# Mutating an antibody Fv against a DUF2188 protein

The target was the DUF2188 domain-containing protein from Flavobacterium noncentrifugens: MEHSIHITKTPQGWAAKCSSKCAVLFASENKNAAVLGAIEAAKRLYGKAIVFIHGIDGRILEERNI

The starting Fv, with heavy (H:) and light (L:) chains each numbered sequentially, was: VH: QVQLQQSGAEVKKPGESLKISCKGSGYSFTGYSIGWVRQMPGKGLEWMGIIDSYDSDTRYSPSFQGQVTISADKSISTAYMQWSSLKASDTAMYYCARILYGEFSIEYGSTVYGLDIWGQGTMVTVSS VL: DIQMTQSPSTLSASVGDRVTITCRASQSVDDSVAWYQQKPGKAPKLLIYQASKLQSGVPSRFSGSESGTEFTLTISSLQPDDFATYYCQQSYDGDITFGQGTKLEIK

Backbone model:
């Protein structure tokens, strides 16, 4: 099973959340920090995952395999 | 109180440049994005584009890509819209608005919930 | 691109009436629909988000619902302050579009 992580803009900045769970894995005001923190959390929790990075308009802009 | 204050009405001639402003107050400006909406006289609302107030990342509606420039200066909590050469067809009311964000959920689709705070609008009139 | 077809274009009603305005999306947008009220010379005001959630400060006579790709704004008992133009808006997957608007007039 391949894990999916979504990084989205939120009222408090940027947050990373798994598509199959409601728990926030990582959050930061800074987008790049949220991406890096989410990747590290996903590696620790799942070993491998697909990370979807959203734009400020909600559109998926980037997909990373980790 | 949370508000967006826009610059005053503009009367311009075709070919002139223009930069209008949208200043946020009463909230953390860099925590939200600002969207821009055009309303031509007697017509409906048209989405123009969005800017992240924190890092100035900008996304344009396809209809407006290359037609305007959206920018922001977070040091003064202000977003801008700019035309390098106005046309008569740019005559319209221009609103800025704050994006209401929610949390991601695969069941709900989008984290962009809507436009919760609106500026009062800037009327731009372009005529010979 | 996702189109929002709003109907009717104009609606005449009396104070106390129950009023329903409809938007149909050209494809699935999940619940990513908002409704706005706009009075002449004023900025729009957010009423409903996520198809059915009432924005803070909006009277409870306003409600929203969805069925498939059809979205409905309902005013349960029309008040004088409710005569305005109403717009739906979808925000699915970053493709933001508005409906054409419904002008609600005094009968």
């Amino acid at each position: 099973m391949e894990h999916s992580i979504h990084i989205t803009k939120t009222p408090q900045g940027w947050a990373a959340k798994c598509s199959s769970k409601c728990a926030v894995l990582f959050a930061s005001e800074n987008k790049n920090a949220a991406v890096l923190g989410a990747i590290e959390a996903a590696k620790r929790l799942y070993g491998k995952a697909i990370v979807f990075i959203h734009g400020i308009d909600g559109r998926i802009l980037e997909e990373r395999n980790i | 109180q949370v508000q967006l204050q826009q610059s005053g009405a503009e009367v311009k001639k075709p070919g002139e440049s223009l930069k209008i402003s949208c200043k946020g107050s009463g909230y953390s400006f860099t925590g939200y994005s600002i969207g821009w909406v055009r309303q031509m006289p007697g017509k409906g609302l048209e989405w123009m584009g969005i800017i992240d107030s924190y890092d100035s990342d900008t996304r344009y509606s396809p209809s407006f890509q290359g037609q305007v420039t959206i920018s922001a200066d977070k040091s003064i909590s202000t977003a801008y819209m700019q035309w390098s050469s106005l046309k008569a067809s740019d005559t319209a009311m221009y609103y800025c608005a704050r994006i209401l964000y929610g949390e991601f959920s695969i069941e709900y689709g989008s984290t962009v919930y809507g436009l919760d705070i609106w500026g009062q609008g800037t009327m731009v009139t372009v005529s010979s | 691109d996702i189109q929002m077809t709003q109907s009717p274009s104009t609606l005449s009603a009396s104070v106390g009436d129950r009023v329903t305005i409809t938007c149909r999306a050209s494809q699935s947008v999940d619940d990513s629909v908002a409704w706005y009220q706009q009075k002449p010379g004023k900025a729009p005001k957010l009423l409903i988000y996520q198809a059915s959630k009432l924005q803070s400060g909006v009277p409870s006579r306003f409600s929203g619902s969805e069925s498939g790709t059809e979205f409905t704004l309902t005013i349960s008992s029309l008040q004088p302050d409710d005569f305005a133009t109403y717009y739906c808006q979808q925000s699915y997957d970053g493709d933001i579009t508005f409906g054409q608007g419904t002008k609600l007039e005094i009968k």

All structures and binding outcomes here were computed, and none was measured in an experiment.

## The heavy-chain loops

Trial 1 combined H:S33V + H:Y54D + H:I106F. The original residues only grazed the target: H:Ser33 at Lys9 and Ile56, H:Tyr54 at Glu29 and Asn30, and H:Ile106 at Ser19. The variant was predicted to bind more tightly than the start and became the running best. H:Val33 packed against target Ile56, H:Asp54 had no stable contact, and H:Phe106 brushed target Ser19 and Ser20. H:Thr111 gained a hydrogen bond to the target's Lys9 backbone, while H:Arg59 traded its salt bridge with target Asp57 for packing against Leu61. Valine plausibly suited the nonpolar Ile56 better than serine, though its share was not isolated.

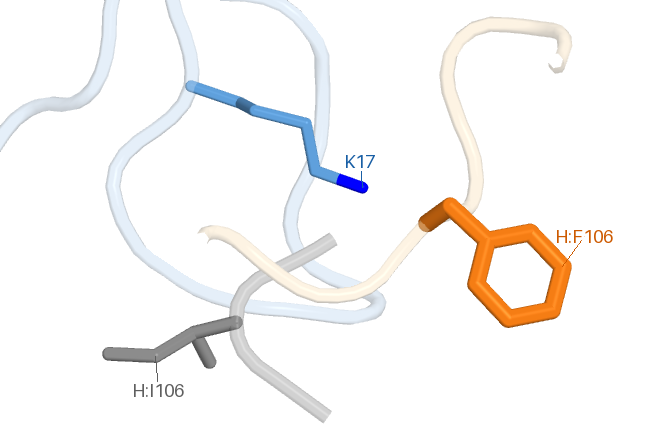
H:I106F is shown near target Lys17, with the old binder laid onto the new pose, the old side chain gray, the new one orange and the target blue. Here and below, any dashes link polar atoms that lie close in one sampled model; the text goes by what most predictions agree on, which may be fewer bonds.

Trial 2 made H:G102Q at a glycine lightly touching target Thr10 and Pro11. Predicted binding was far weaker, and the complex could not be modelled with confidence. The loop may have needed glycine's small size or backbone freedom.

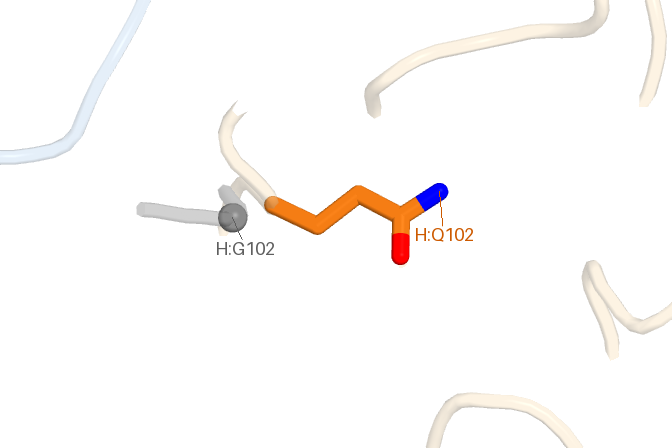
H:G102Q is shown with no target residue close enough to draw.

Trial 3, H:F106G, removed the ring that brushed target Ser19 and Ser20. This variant was predicted to bind about as tightly as the running best, which kept H:Phe106. Glycine still grazed target Ser20, and the ring apparently added little in this design.

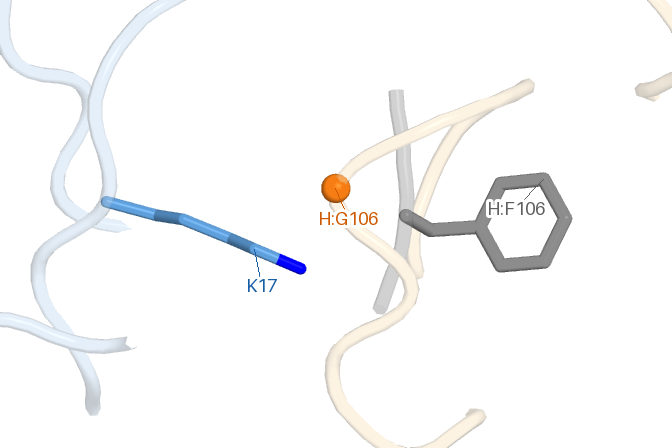
H:F106G is shown with target Lys17.

## Around target Ile56 and Asp57

Trial 4 joined H:I50Y + H:R59I + L:G94K. H:Ile50 had rested against target Ile56 and Asp57, and H:Arg59 against target Asp57 and Leu61, near the like-charged Lys31. L:Gly94 had shared a backbone-to-backbone hydrogen bond with target Asp57. The combination was predicted to bind more weakly and was dropped. All three new side chains packed against target Asp57, but the backbone bond vanished and the pose shifted. Despite new contacts with target Lys9 and Asn30, H:Tyr101 lost target Thr10 and Pro11, and H:Thr111 lost target Thr8. Added bulk may have pushed the binder out of place.

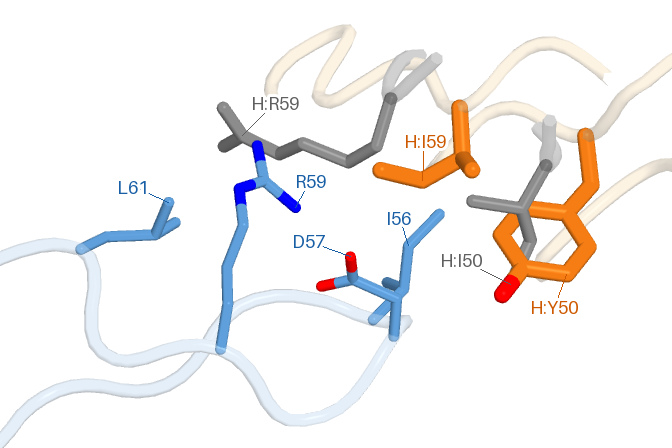
H:R59I + H:I50Y are shown with target Ile56, Asp57, Arg59 and Leu61.

Trial 5 changed only that arginine beside target Asp57 and Leu61, with H:R59W. The Fv was predicted to bind far more weakly, and no reliable pose emerged. A rigid, uncharged indole probably fitted poorly where a flexible cation had lain beside an aspartate.

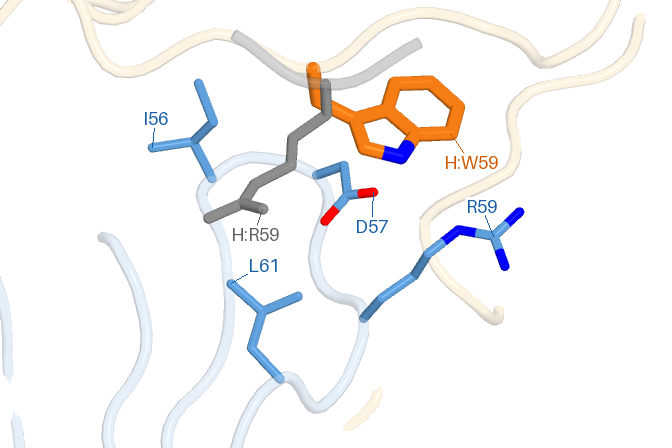
H:R59W is shown with target Ile56, Asp57, Arg59 and Leu61.

## CDR-H3 and CDR-L3

Trial 6 paired H:G109A + H:T111V. H:Gly109 had skimmed target His54, while H:Thr111 packed against target Thr8 and hydrogen-bonded to the Lys9 backbone. The pair was predicted to bind more weakly. H:Ala109 made no lasting contact, and H:Val111 kept the packing without the bond. Valine resembles threonine in shape but lacks its hydroxyl, a likely cause, although the alanine may also have mattered.

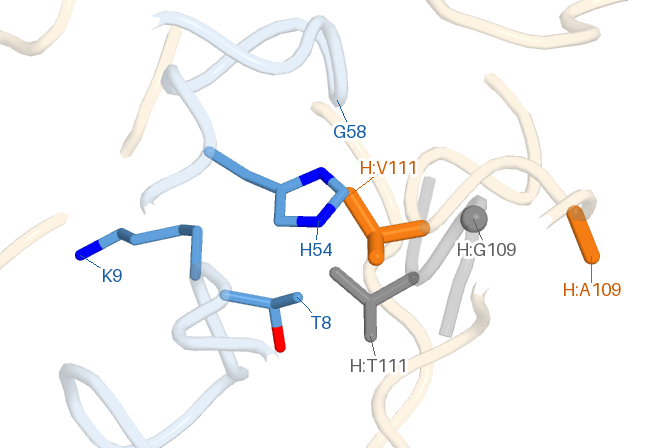
H:T111V + H:G109A are shown with target Thr8, Lys9, His54 and Gly58.

Trial 7 tested L:G94N at the glycine whose backbone bonded to target Asp57. Binding was predicted to weaken, and the pose was uncertain. Asparagine here and lysine earlier may both have disturbed a close backbone approach that glycine allowed.

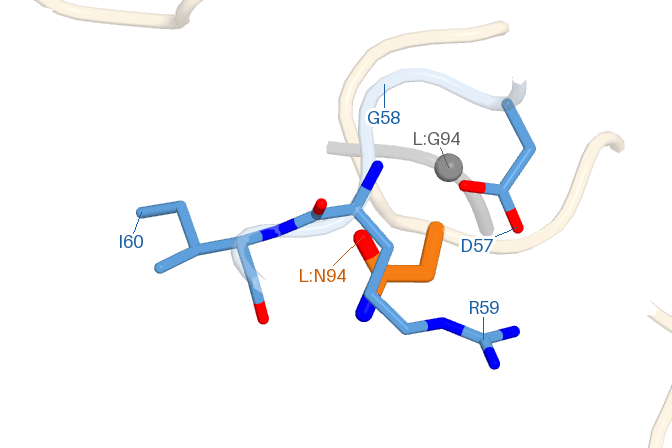
L:G94N is laid onto the earlier design's pose, with target Asp57, Gly58, Arg59 and Ile60.

Trial 8 introduced H:F104L + H:E107A + H:Y108I. H:Phe104 had packed against target Val24 and made a backbone hydrogen bond to target Lys17. H:Glu107 had leaned on target Ser20, and H:Tyr108 on target His6. This variant was predicted to bind more weakly. H:Leu104 only grazed target Lys17 and H:Ala107 lost contact, though H:Ile108 met target His6 and Ser19. The smaller side chains probably covered this surface less well.

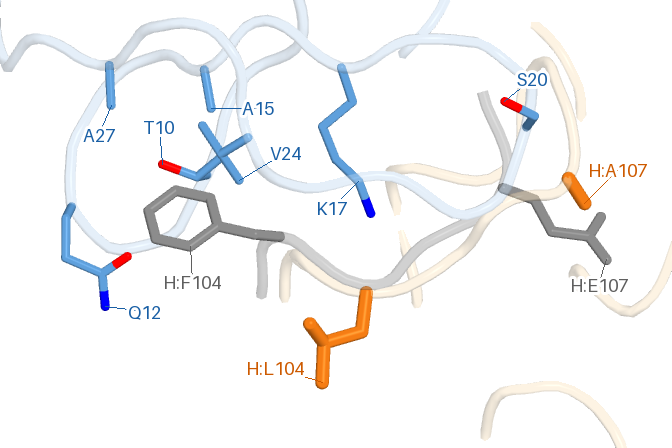
H:F104L + H:E107A are shown with target residues including Lys17, Ser20 and Val24.

Trial 9, H:E107Q + H:V112I, altered residues lying against target Ser20 and Asp57, respectively. Weaker binding was predicted. H:Ile112 still met target Asp57, but H:Gln107 had no stable contact, and H:Thr111 lost its bond to the target's Lys9 backbone. Even conservative mutations may have nudged the loop enough to break a neighbour's hydrogen bond.

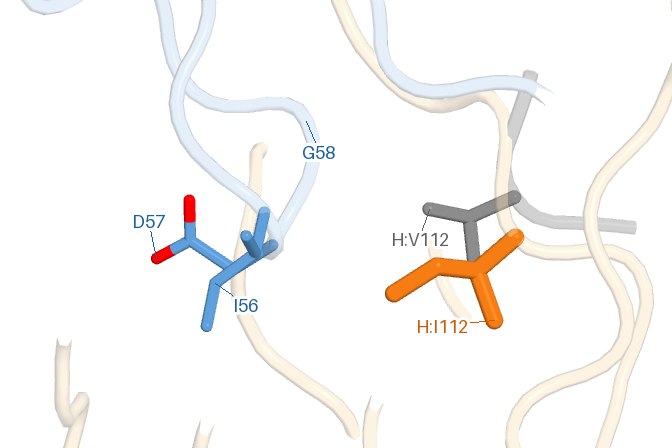
H:V112I is shown with target Ile56, Asp57 and Gly58.

Trial 10 made H:Y101F + H:F104V. H:Tyr101 had lain across target Lys9, Thr10 and Pro11 and hydrogen-bonded to the Ile56 backbone, while H:Phe104 touched target Lys17 and Val24. The variant was predicted to bind far more weakly and could not be placed reliably. Losing the tyrosine hydroxyl may have broken a bridge between two target segments, but the ring at H:104 was removed too.

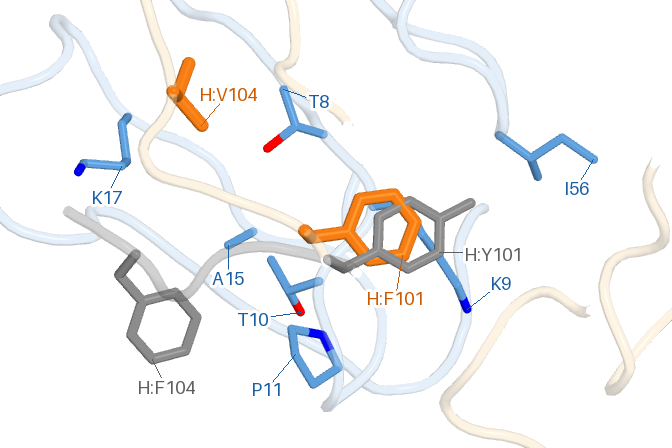
H:Y101F + H:F104V are shown with target residues including Lys9, Pro11, Lys17 and Ile56.

Trial 11 combined H:Y101F + H:F106N + H:V112A, changing the same tyrosine, the ring near target Ser19 and Ser20, and the valine against target Asp57. Predicted binding was again far weaker, with no trustworthy pose. Since H:Phe106 had been dispensable in this background, the lost hydroxyl and reduced packing at H:112 were the likelier causes.

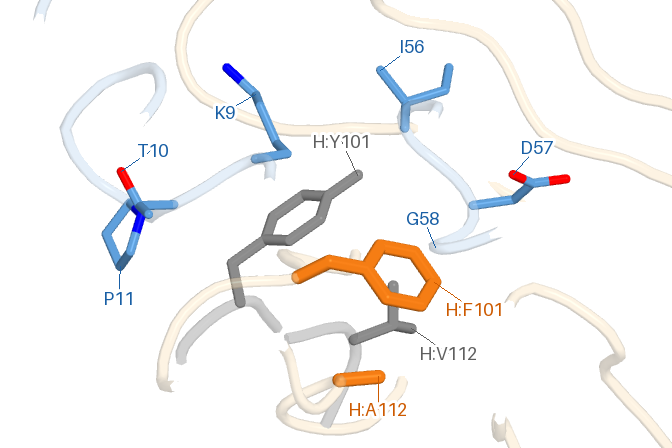
H:Y101F + H:V112A are laid onto the earlier design's pose, with target residues including Lys9, Pro11, Ile56 and Asp57.

Trial 12, H:Y108F, took the hydroxyl from the tyrosine against target His6. Predicted binding was essentially unchanged, and the mutation was not kept. H:Phe108 held the same contact, while H:Phe104 replaced H:Thr111 against target Thr8. At this position the ring alone seemed sufficient.

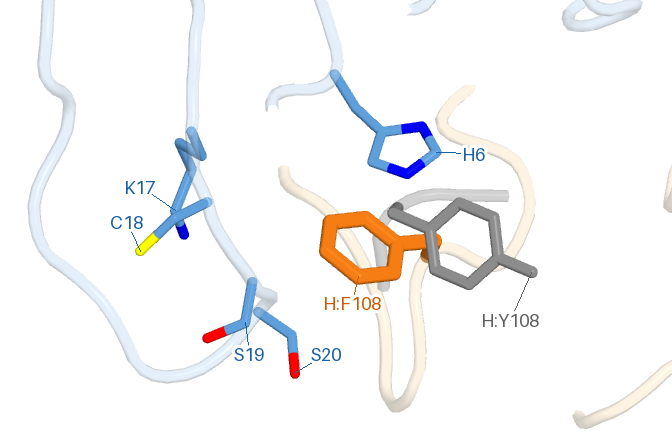
H:Y108F is shown with target His6, Lys17, Cys18, Ser19 and Ser20.

Trial 13 joined H:Y101G + H:E103D + H:F104I. It replaced both aromatics from trial 10 and shortened H:Glu103, which had packed against target Pro11 and hydrogen-bonded to Gln12. The Fv was predicted to bind far more weakly, leaving the trial 1 design as the running best. No dependable pose showed why, but removing two rings probably cost substantial packing.

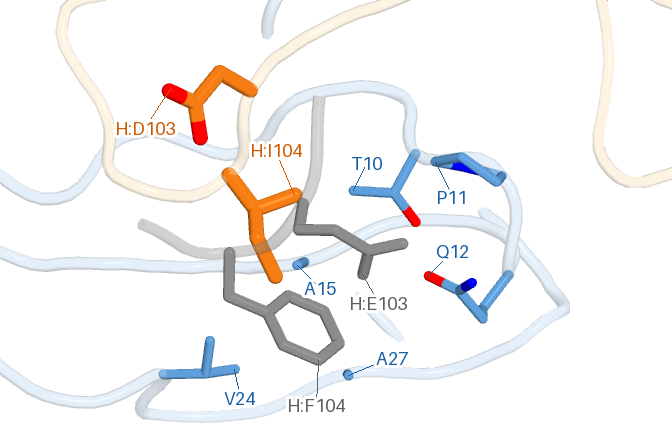
H:F104I + H:E103D are shown with target residues including Pro11, Gln12 and Val24.

## Around target Glu29 and Lys31

Trial 14 introduced H:S28K + H:D57E + H:T111N. H:Ser28 had no stable contact, H:Asp57 grazed target Ile56, and H:Thr111 engaged target Thr8 and the Lys9 backbone. Predicted to bind more tightly, this variant became the running best. In a shifted pose, H:Lys28 formed a salt bridge with target Glu29, and H:Glu57 formed one with target Lys31. The glutamate also packed against target Gly55, Ile56 and Leu61 and bonded to the Ile56 backbone, despite sitting near the like-charged target Asp57.

H:Asn111 kept the bond to target Lys9 and H:Arg59 regained its salt bridge with target Asp57, although some packing was lost, including that of H:Val112. Complementary charges and glutamate's longer reach probably helped, but no mutation could be credited alone.

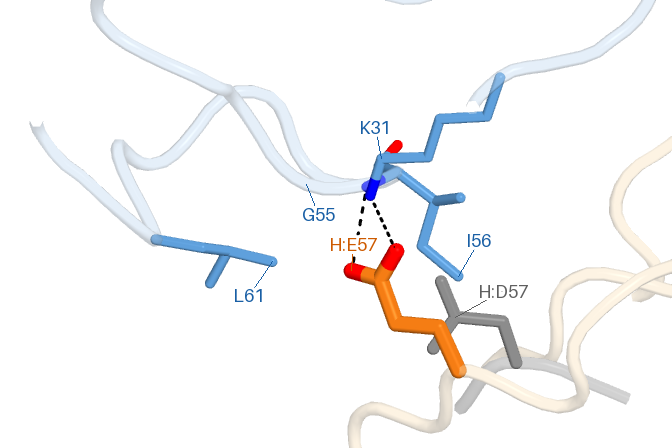
H:D57E is shown with target Lys31, Gly55, Ile56 and Leu61.

Trial 15 made H:G31I at a CDR-H1 glycine that skimmed target Lys9. Binding was predicted to tighten, and the mutation joined the running best. H:Ile31 packed against target Gln12 and Glu29, and its backbone hydrogen-bonded to target Lys9. The side chain likely filled vacant space, since even polar residues offer carbon atoms for packing.

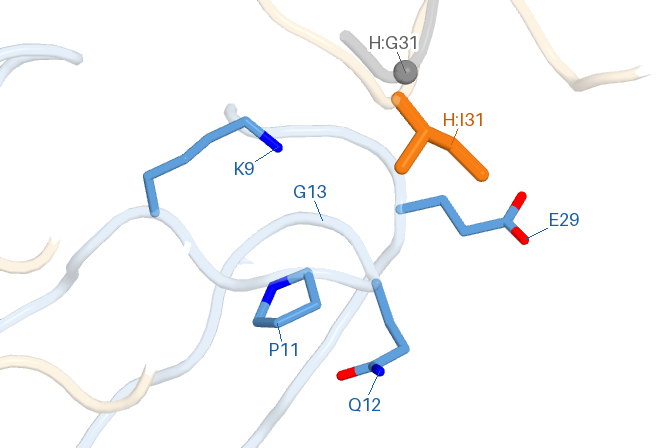
H:G31I is shown with target Lys9, Pro11, Gln12, Gly13 and Glu29.

## CDR-H3 and the neighbouring loops

Trial 16 combined H:E57G + H:G102P + L:G94N. H:Glu57 had engaged target Lys31, Gly55 and Ile56. H:Gly102 lightly touched target Lys9 and Pro11, and L:Gly94 by then only brushed target Asp57. The variant was predicted to bind far more weakly and was discarded. It had no reliable pose, plausibly because it removed a salt bridge while restricting two flexible backbone positions.

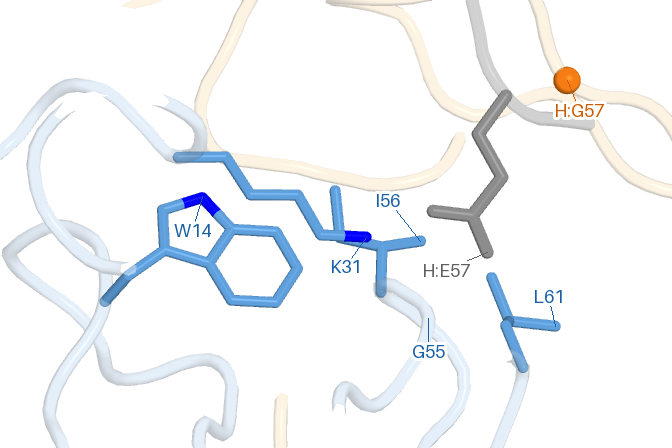
H:E57G is shown with target Trp14, Lys31, Gly55, Ile56 and Leu61.

Trial 17 paired H:I99V + H:S110N at two CDR-H3 positions without persistent target contacts. The result was predicted to bind more tightly and became the running best. Neither new residue made a stable contact, but H:Phe106 gained packing against target Lys17, and H:Arg59 lost packing against target Arg59. The contacts did not clearly explain the gain, which may have come from a change in loop shape.

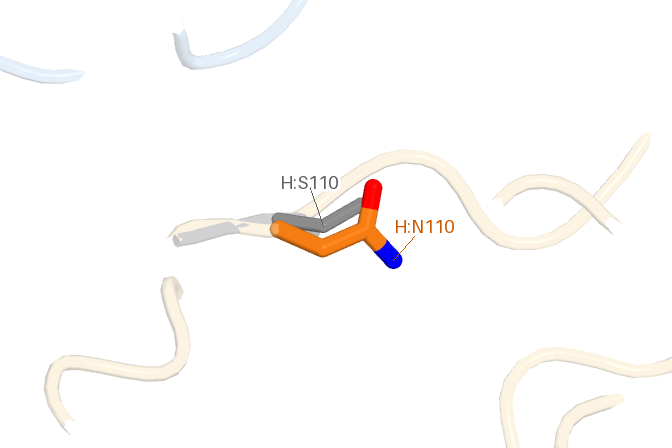
H:S110N is shown with no target residue close enough to draw.

## The whole interface

The best design overall came from trial 17 and was predicted to bind far more tightly than the start, with a confidently modelled interface. It carried H:S28K + H:G31I + H:S33V + H:Y54D + H:D57E + H:I99V + H:I106F + H:S110N + H:T111N.

Its sequence was: VH: QVQLQQSGAEVKKPGESLKISCKGSGYKFTIYVIGWVRQMPGKGLEWMGIIDSDDSETRYSPSFQGQVTISADKSISTAYMQWSSLKASDTAMYYCARVLYGEFSFEYGNNVYGLDIWGQGTMVTVSS VL: DIQMTQSPSTLSASVGDRVTITCRASQSVDDSVAWYQQKPGKAPKLLIYQASKLQSGVPSRFSGSESGTEFTLTISSLQPDDFATYYCQQSYDGDITFGQGTKLEIK

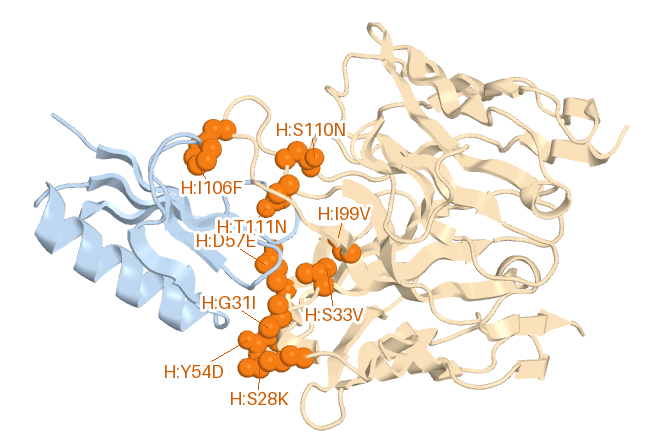
The final complex is shown with the target pale blue, the binder pale orange and the side chains that differ from the start as orange spheres.

The predictions favored surrounding target Ile56 with compact nonpolar side chains at H:33 and H:50, while H:Tyr101 and H:Glu57 hydrogen-bonded to its backbone. Around target Lys9, they favored a hydrophobic residue at H:31 and a hydrogen-bonding one at H:111. Aromatics covered the adjoining surface in the final model, H:Phe104 on target Thr8 and His54, and the once dispensable H:Phe106 on target His6 and Lys17 through Ser20. Opposite charges completed the interface, with H:Lys28, H:Glu57, H:Arg59 and L:Asp95 meeting target Glu29, Lys31, Asp57 and Arg59, respectively.

The predictions disfavored replacing H:Gly102 or L:Gly94 and placing tryptophan at H:59, each supported by a single mutation. They also disfavored designs that lost the H:Tyr101 hydroxyl, the H:Phe104 ring or the hydrogen bond from H:111, though that evidence came only from combined mutations.